# Reading a minibinder interface, side chain by side chain

The target is a YCII-related domain-containing protein: MQYMMVIYETAEAHAKQKDPARAGAYWGGWGAYVEAIRASGIMLEGHGLLPPETATTLRITDGRREVQDGPFADTKERLAGYFVIEVPDLDTALDWAARCPAAAEGAVELRPVMPPVQEPGGAA

The starting design is an 85-residue minibinder: NDLVIRVGDVPVKIGPRPSPEAEEAWRRAEEIAERLLAAESDEEEARLAAEFFELEDVIVEDALRRQRERREARQAAGGTWSPLR

The two are predicted to dock like this:
Amino acid sequence: MQYMMVIYETAEAHAKQKDPARAGAYWGGWGAYVEAIRASGIMLEGHGLLPPETATTLRITDGRREVQDGPFADTKERLAGYFVIEVPDLDTALDWAARCPAAAEGAVELRPVMPPVQEPGGAA
Amino acid sequence: NDLVIRVGDVPVKIGPRPSPEAEEAWRRAEEIAERLLAAESDEEEARLAAEFFELEDVIVEDALRRQRERREARQAAGGTWSPLR
């Protein structure tokens, strides 16, 4: 079963990454987590993202392009990155999400990945 | 007296590019990220993380500059210039 782990962090939690007094502990926790998830063999991909102010949002409304500088959702907890994982069930996915540093200082959303479309009769 | 510029049938891409400083910051940040994964002490992790985020600041500021420049170009063209170029 594939899940996307969507990582959300507050601006305060993100600022810890830049504080010289806190950056080592912050990276130490994330580094240990990334090592563990890679060593387990469950990680299919993952990326950290640049801050949400660097985002650009496009919408087509009545045939017109509308371009907004910034993210689609301007919320307290902001999209910071993601993983895609292959695990046997949701309980296993929740165990991995609970170990993520962002779980305590933001949130981790688990979303099942849609299975590939199969043609009718492909199994027959 | 024609001021419309075309180079054959290939449109010339007009838009802001990353600064050389931001391109170098990106390359350096990738190297540091690899070393950070291999770091064996909290002190080394802290030094590498601090350098990484200084480089990230350069990258972010350039991204915001380019975003602003594209917005200003759209406004100056009065909607006749395609932002996809």

At one end of the site, a target helix presents Trp27 to hydrophobic residues from the binder's first and second helices. The second helix then runs past the target's Lys18, Pro51 and Thr54 to a strand carrying Asp69. Every structure and binding effect described here is computed, not measured.

All substitutions are in the binder. Each mutant is made from, and compared with, the working design, meaning the best one so far.

## Along the second helix

The binder's Ala49 rests against target Trp27. Does Ala49→Val do anything to predicted binding? Not really, so alanine stays. Valine meets the same ring, while the binder gains a contact at Arg74 and loses one at Leu36.

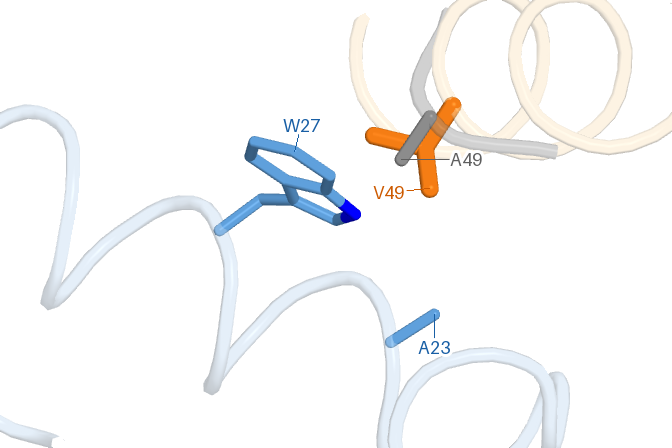
Ala49→Val beside target Ala23 and Trp27, with the old side chain gray, the new one orange and target residues blue. Only one of the repeated predictions is pictured each time, with dashes for its possible hydrogen bonds; some don't hold up in repeat predictions, and the text doesn't count them.

Farther along, the binder's Arg74 only grazes target Val67. Is the Arg74→Tyr mutant predicted to be a stronger binder? Yes, far stronger, and it becomes the working design. Tyrosine lies against Val67 and the pose shifts. Binder Thr80 now makes a backbone hydrogen bond with that valine, while target Thr56 gains a hydrogen bond from binder Gln67 and a contact with binder Trp81. An aromatic ring probably suits the nonpolar valine better than a charged chain, helping nearby residues settle onto the strand.

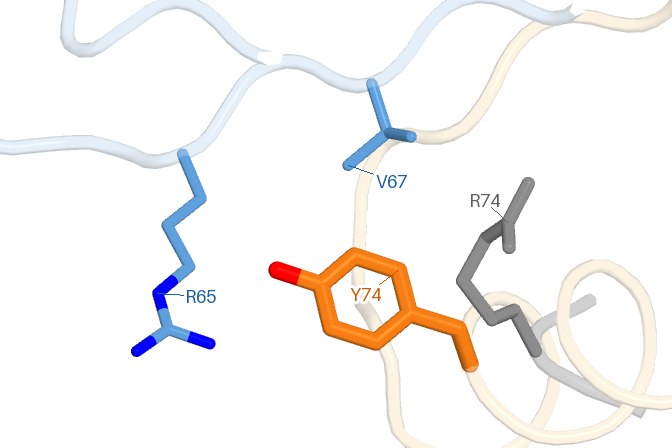
Arg74→Tyr with target Arg65 and Val67.

The binder's Arg71 forms a salt bridge with target Asp69. Gain, loss or no change from Arg71→His? A large predicted loss, so arginine stays. The mutant cannot be placed reliably on the target, leaving its contacts unknown. Histidine is shorter and usually uncharged, so losing the bridge is a plausible cause.

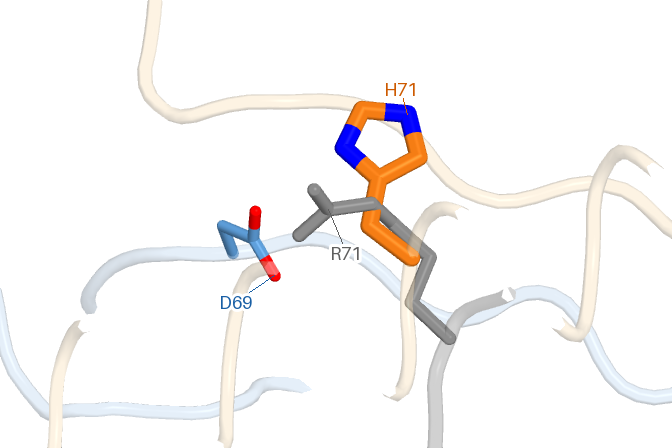
Arg71→His with target Asp69.

Binder Val60 touches target Pro51, and binder Leu64 touches target Glu53 and Thr54. Would Val60→Arg/Leu64→Arg bind less well than the working design? Yes, predicted binding falls, and the pair is dropped. Arg60 still meets the proline but brings positive charge near target Lys18, while Arg64 loses the threonine. Repulsion, poorer packing or both could be responsible.

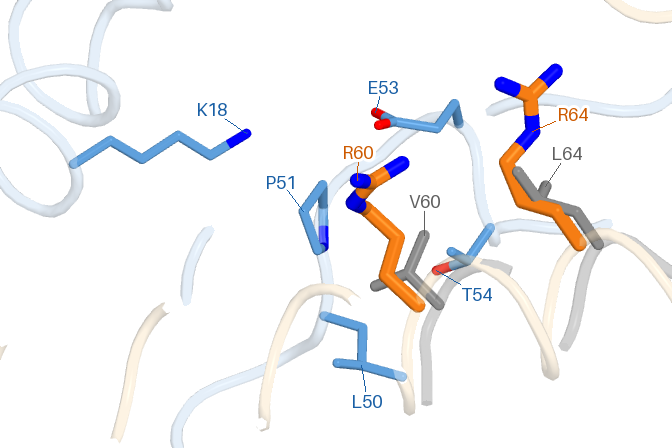
Val60→Arg/Leu64→Arg with target Lys18, Leu50, Pro51, Glu53 and Thr54.

## Around the target's Trp27 helix

Leu37, in the binder's first helix, lies over target Gly31 and Val34. True or false: Leu37→Tyr would outperform the working design? False, the two are predicted to tie, and leucine stays. Tyrosine covers the same residues, so its extra bulk seems to add little.

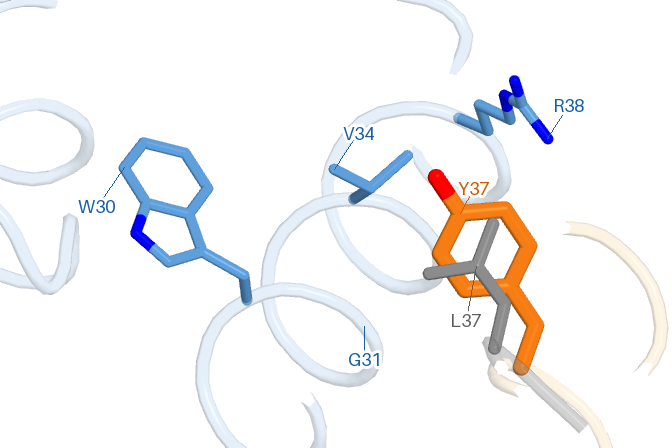
Leu37→Tyr with target Trp30, Gly31, Val34 and Arg38.

On the second helix, binder Phe53 contacts target Gln17, Lys18 and Trp27. Binder Gln67 touches target Asp69 and hydrogen-bonds to the target's Thr56 and Ala55 backbone. Should Phe53→Arg/Gln67→Ala be avoided? Yes, computed binding drops sharply. Arg53 keeps the same neighbors, now hydrogen-bonding to Gln17, but Ala67 makes no lasting contact. Losing glutamine's hydrogen bonds may be costly, as may placing arginine beside a lysine, and this mutant cannot separate the two.

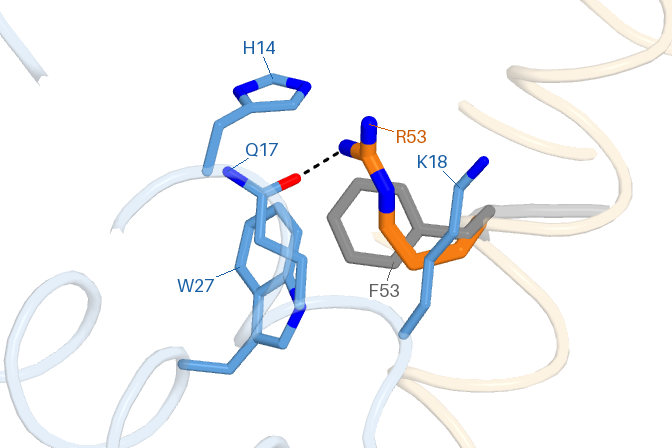
Phe53→Arg with target His14, Gln17, Lys18 and Trp27.

Back at binder Leu37, over target Gly31 and Val34, does Leu37→Met change anything? Not really: it is predicted to be neutral and is not kept. The flexible methionine has no consistent partner, while distant binder Thr80 picks up target Glu66. Leucine's contacts appear to contribute only modestly in this design.

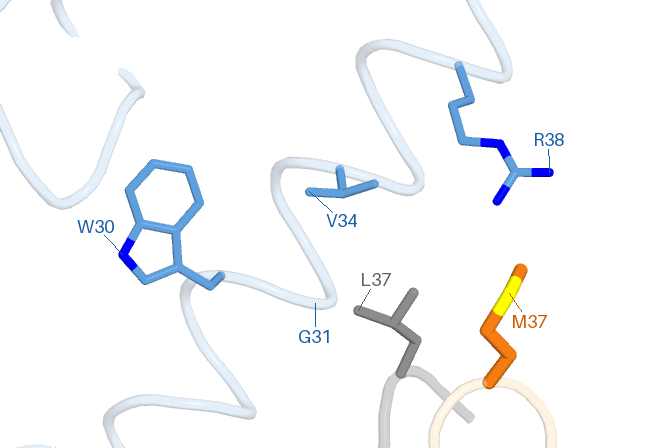
Leu37→Met with target Trp30, Gly31, Val34 and Arg38.

Next door, binder Leu36 leans on target Trp27. Is the Leu36→Ile mutant a stronger binder? No, it is computed to be equivalent, and leucine remains. Isoleucine keeps the contact, probably because it offers a similarly sized nonpolar surface.

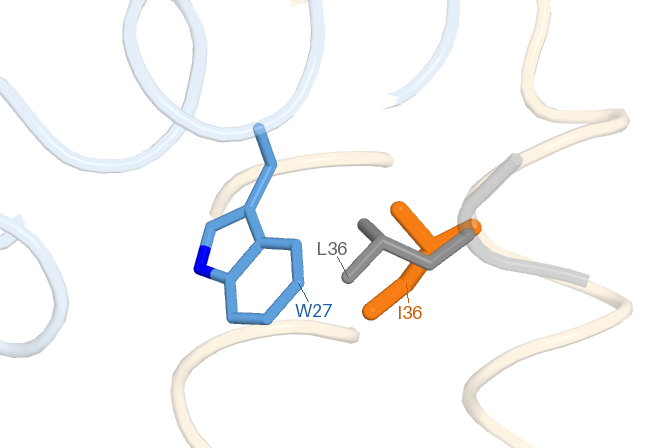
Leu36→Ile with target Trp27.

Ala33, in the binder's first helix, has no regular contact with the target, whereas binder Phe53 meets target Gln17, Lys18 and Trp27. Gain, loss or no change from Ala33→Leu/Phe53→Ala? A predicted gain, and both substitutions enter the working design. Leu33 reaches Trp27, while Ala53 retains only Lys18. Binder Leu37 adds target Trp27 and Trp30, binder Glu34 forms a salt bridge with target Arg38, and binder Ala49 leaves the Trp27 ring. Moving bulk from the second helix to the first may seat the first more closely, though neither substitution can be credited alone.

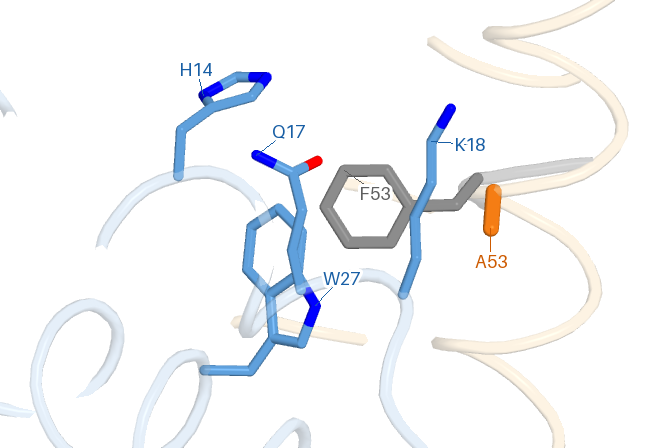
Phe53→Ala with target His14, Gln17, Lys18 and Trp27.

Early in the second helix, binder Glu45 touches target Gly24 and hydrogen-bonds to the backbone of target Gly28. Would Glu45→Arg bind less well? No, it is expected to bind better, and it is carried forward. Arginine lies against both glycines. Its long chain may suit the open surface they leave, but no salt bridge appears, and the contacts do not fully explain the gain.

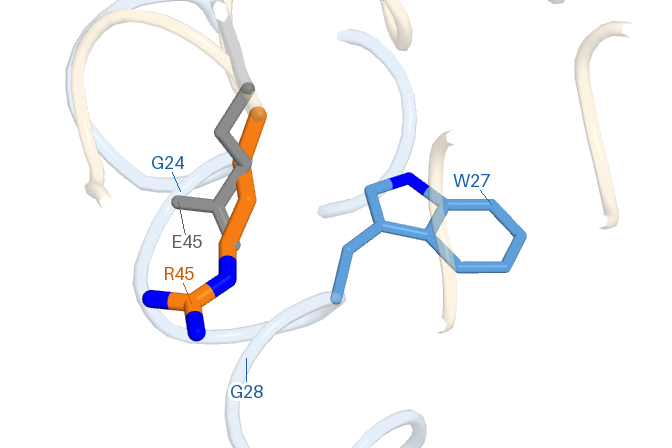
Glu45→Arg with target Gly24, Trp27 and Gly28.

## The paired strands

Trp81, on the strand near the binder's C-terminus, covers target Thr56 and Val67 and hydrogen-bonds to target Asp69. In the second helix, binder Ala63 just brushes target Thr54. True or false: Ala63→Asn/Trp81→Met would outperform the working design? False, it is predicted to underperform and is set aside. Asn63 meets Thr54, and binder Gln67 bonds to that threonine's backbone. However, Met81 finds no stable contact, and binder Thr80 and Ser82 lose backbone hydrogen bonds to the target strand. Tryptophan may brace this pairing, though its replacement is not tested alone.

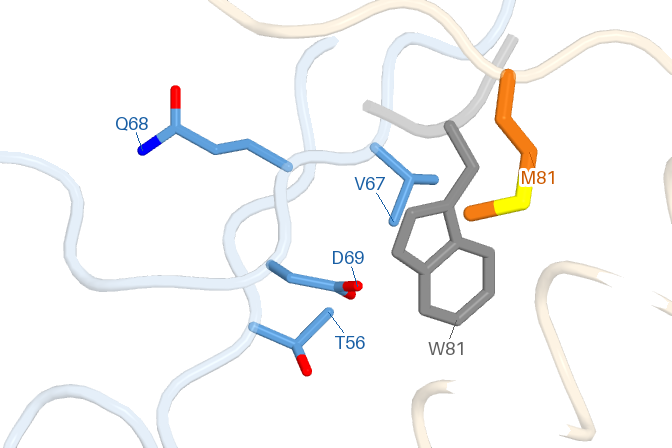
Trp81→Met with target Thr56, Val67, Gln68 and Asp69.

Binder Ser82 uses its backbone to hydrogen-bond with target Val67, Gln68 and Asp69. Should Ser82→Trp be avoided? Yes, modelled binding drops. The bonds to Val67 and Asp69 survive, and binder Ala63 and Trp81 gain some packing. But the new ring presses on Gln68, which loses its hydrogen bonds to binder positions 82 and 83 and its contact with binder Arg85. The bulk probably disturbs the binder's tail.

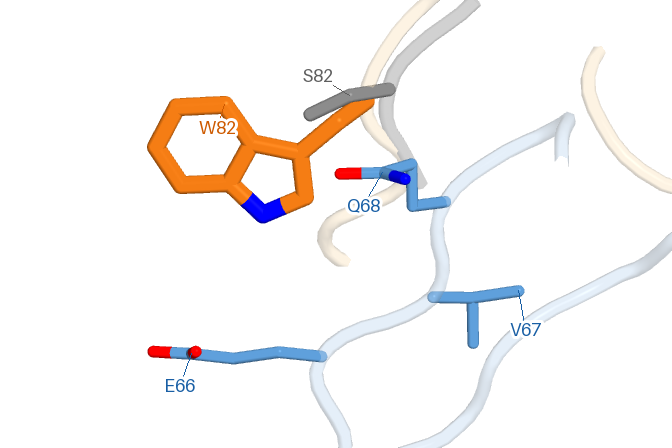
Ser82→Trp with target Glu66, Val67 and Gln68.

## Back at the helical face

Binder Leu37 now spans target Trp27, Trp30, Gly31 and Val34, while binder Arg45 covers target Gly24 and Gly28. Does Leu37→Tyr/Arg45→Gln affect binding at all? Yes, it weakens predicted binding and is not kept. Tyrosine preserves leucine's contacts, but glutamine loses Gly28. That points toward position 45, although Tyr37's earlier tie comes from a design with different packing here.

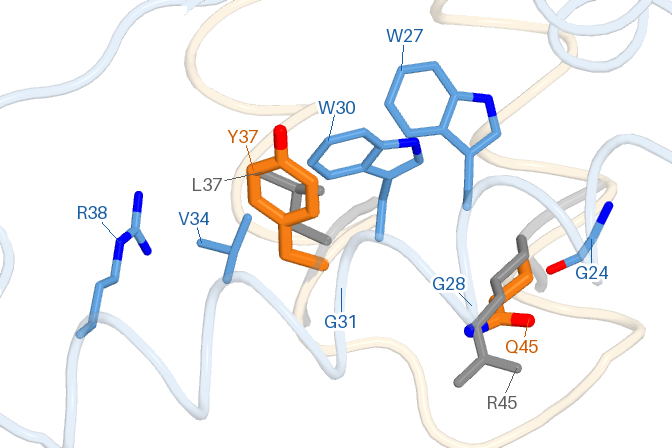
Leu37→Tyr/Arg45→Gln with target Gly24, Trp27, Gly28, Trp30, Gly31 and Val34.

Phe52, in the binder's second helix, sits against target Trp27. Is the Phe52→Met mutant a stronger binder? No, the prediction is about the same, and phenylalanine stays. Methionine does not hold the contact, suggesting that other binder residues cover the ring well enough.

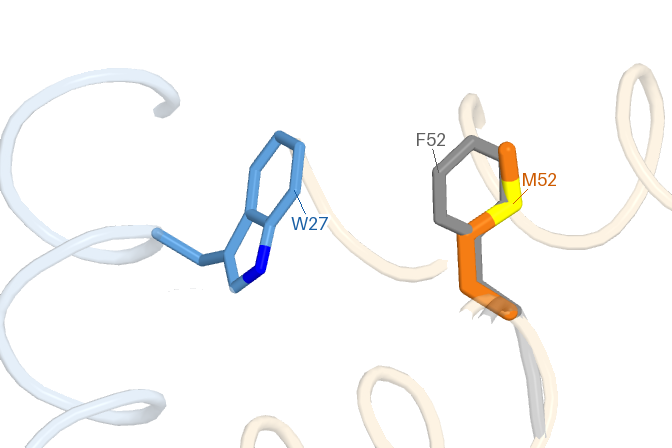
Phe52→Met with target Trp27.

Binder Ala46, in the second helix, skims target Pro20, while binder Leu37 covers the target patch from Trp27 to Val34. Would Leu37→Ser/Ala46→Tyr bind less well? Yes, it is predicted to, so neither substitution is retained. Tyr46 rests on the proline, but Ser37 only just reaches target Gly31 and Arg38. Lost hydrophobic coverage is a likely cost, though the tyrosine could also contribute.

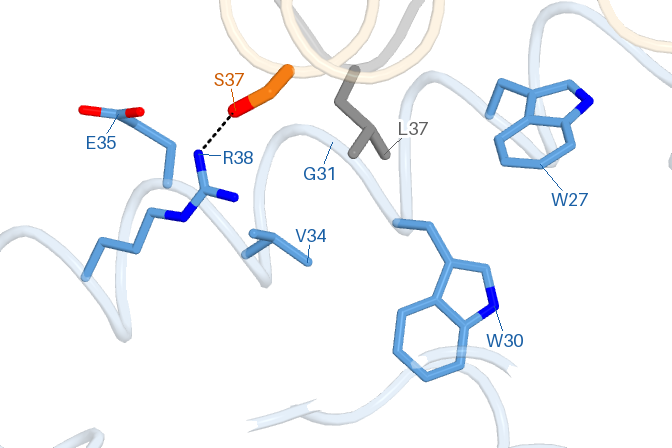
Leu37→Ser with target Trp27, Trp30, Gly31, Val34 and Arg38.

Binder Phe52 and Ala53 touch target Trp27 and Lys18, respectively. Would Phe52→Met/Ala53→Thr bind less well? No, it is expected to bind about as well, and the working design stands. Methionine again lets go of the ring, and threonine keeps the lysine contact. Since Met52 alone is neutral, Thr53 also seems tolerated.

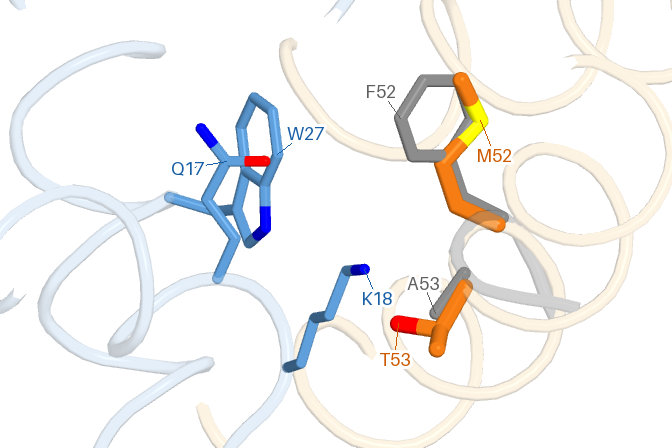
Phe52→Met/Ala53→Thr with target Gln17, Lys18 and Trp27.

## The whole interface

The best design carries Ala33→Leu/Glu45→Arg/Phe53→Ala/Arg74→Tyr. It is predicted to bind far better than the start, with a confidently modelled interface.

Its sequence is: NDLVIRVGDVPVKIGPRPSPEAEEAWRRAEEILERLLAAESDEERARLAAEFAELEDVIVEDALRRQRERREAYQAAGGTWSPLR

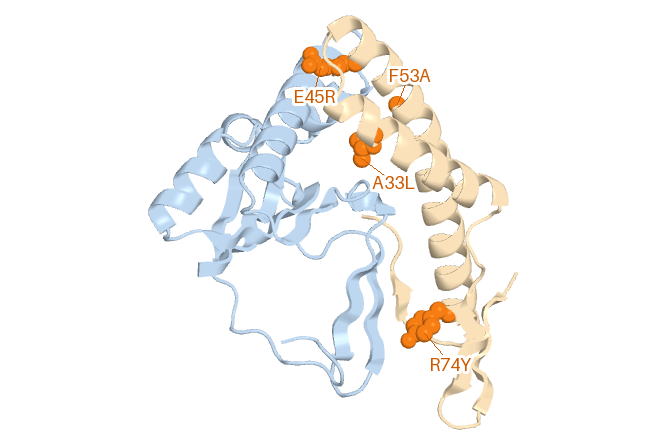
The final complex, with the target pale blue, the binder pale orange and side chains that differ from the start as orange spheres.

Along the target's strand, the predictions favor a binder with an aromatic ring at 74 against target Val67 and arginine at 71 opposite target Asp69. These positions show the largest single-substitution effects. A small residue at 82 suits the backbone pairing, and the double mutants suggest keeping hydrogen-bonding Gln67 and bulky Trp81.

Around target Trp27, the predictions favor binder Leu33 together with a small residue at 53, a long arginine at 45 and, less certainly, a sizable hydrophobic side chain at 37. Binder positions 36, 49 and 52 tolerate the nonpolar swaps tried. The changes to avoid are histidine at 71, tryptophan at 82, arginines at both 60 and 64, and combinations that strip away the hydrogen bonds at 67 or the packing at 37, 45 or 81.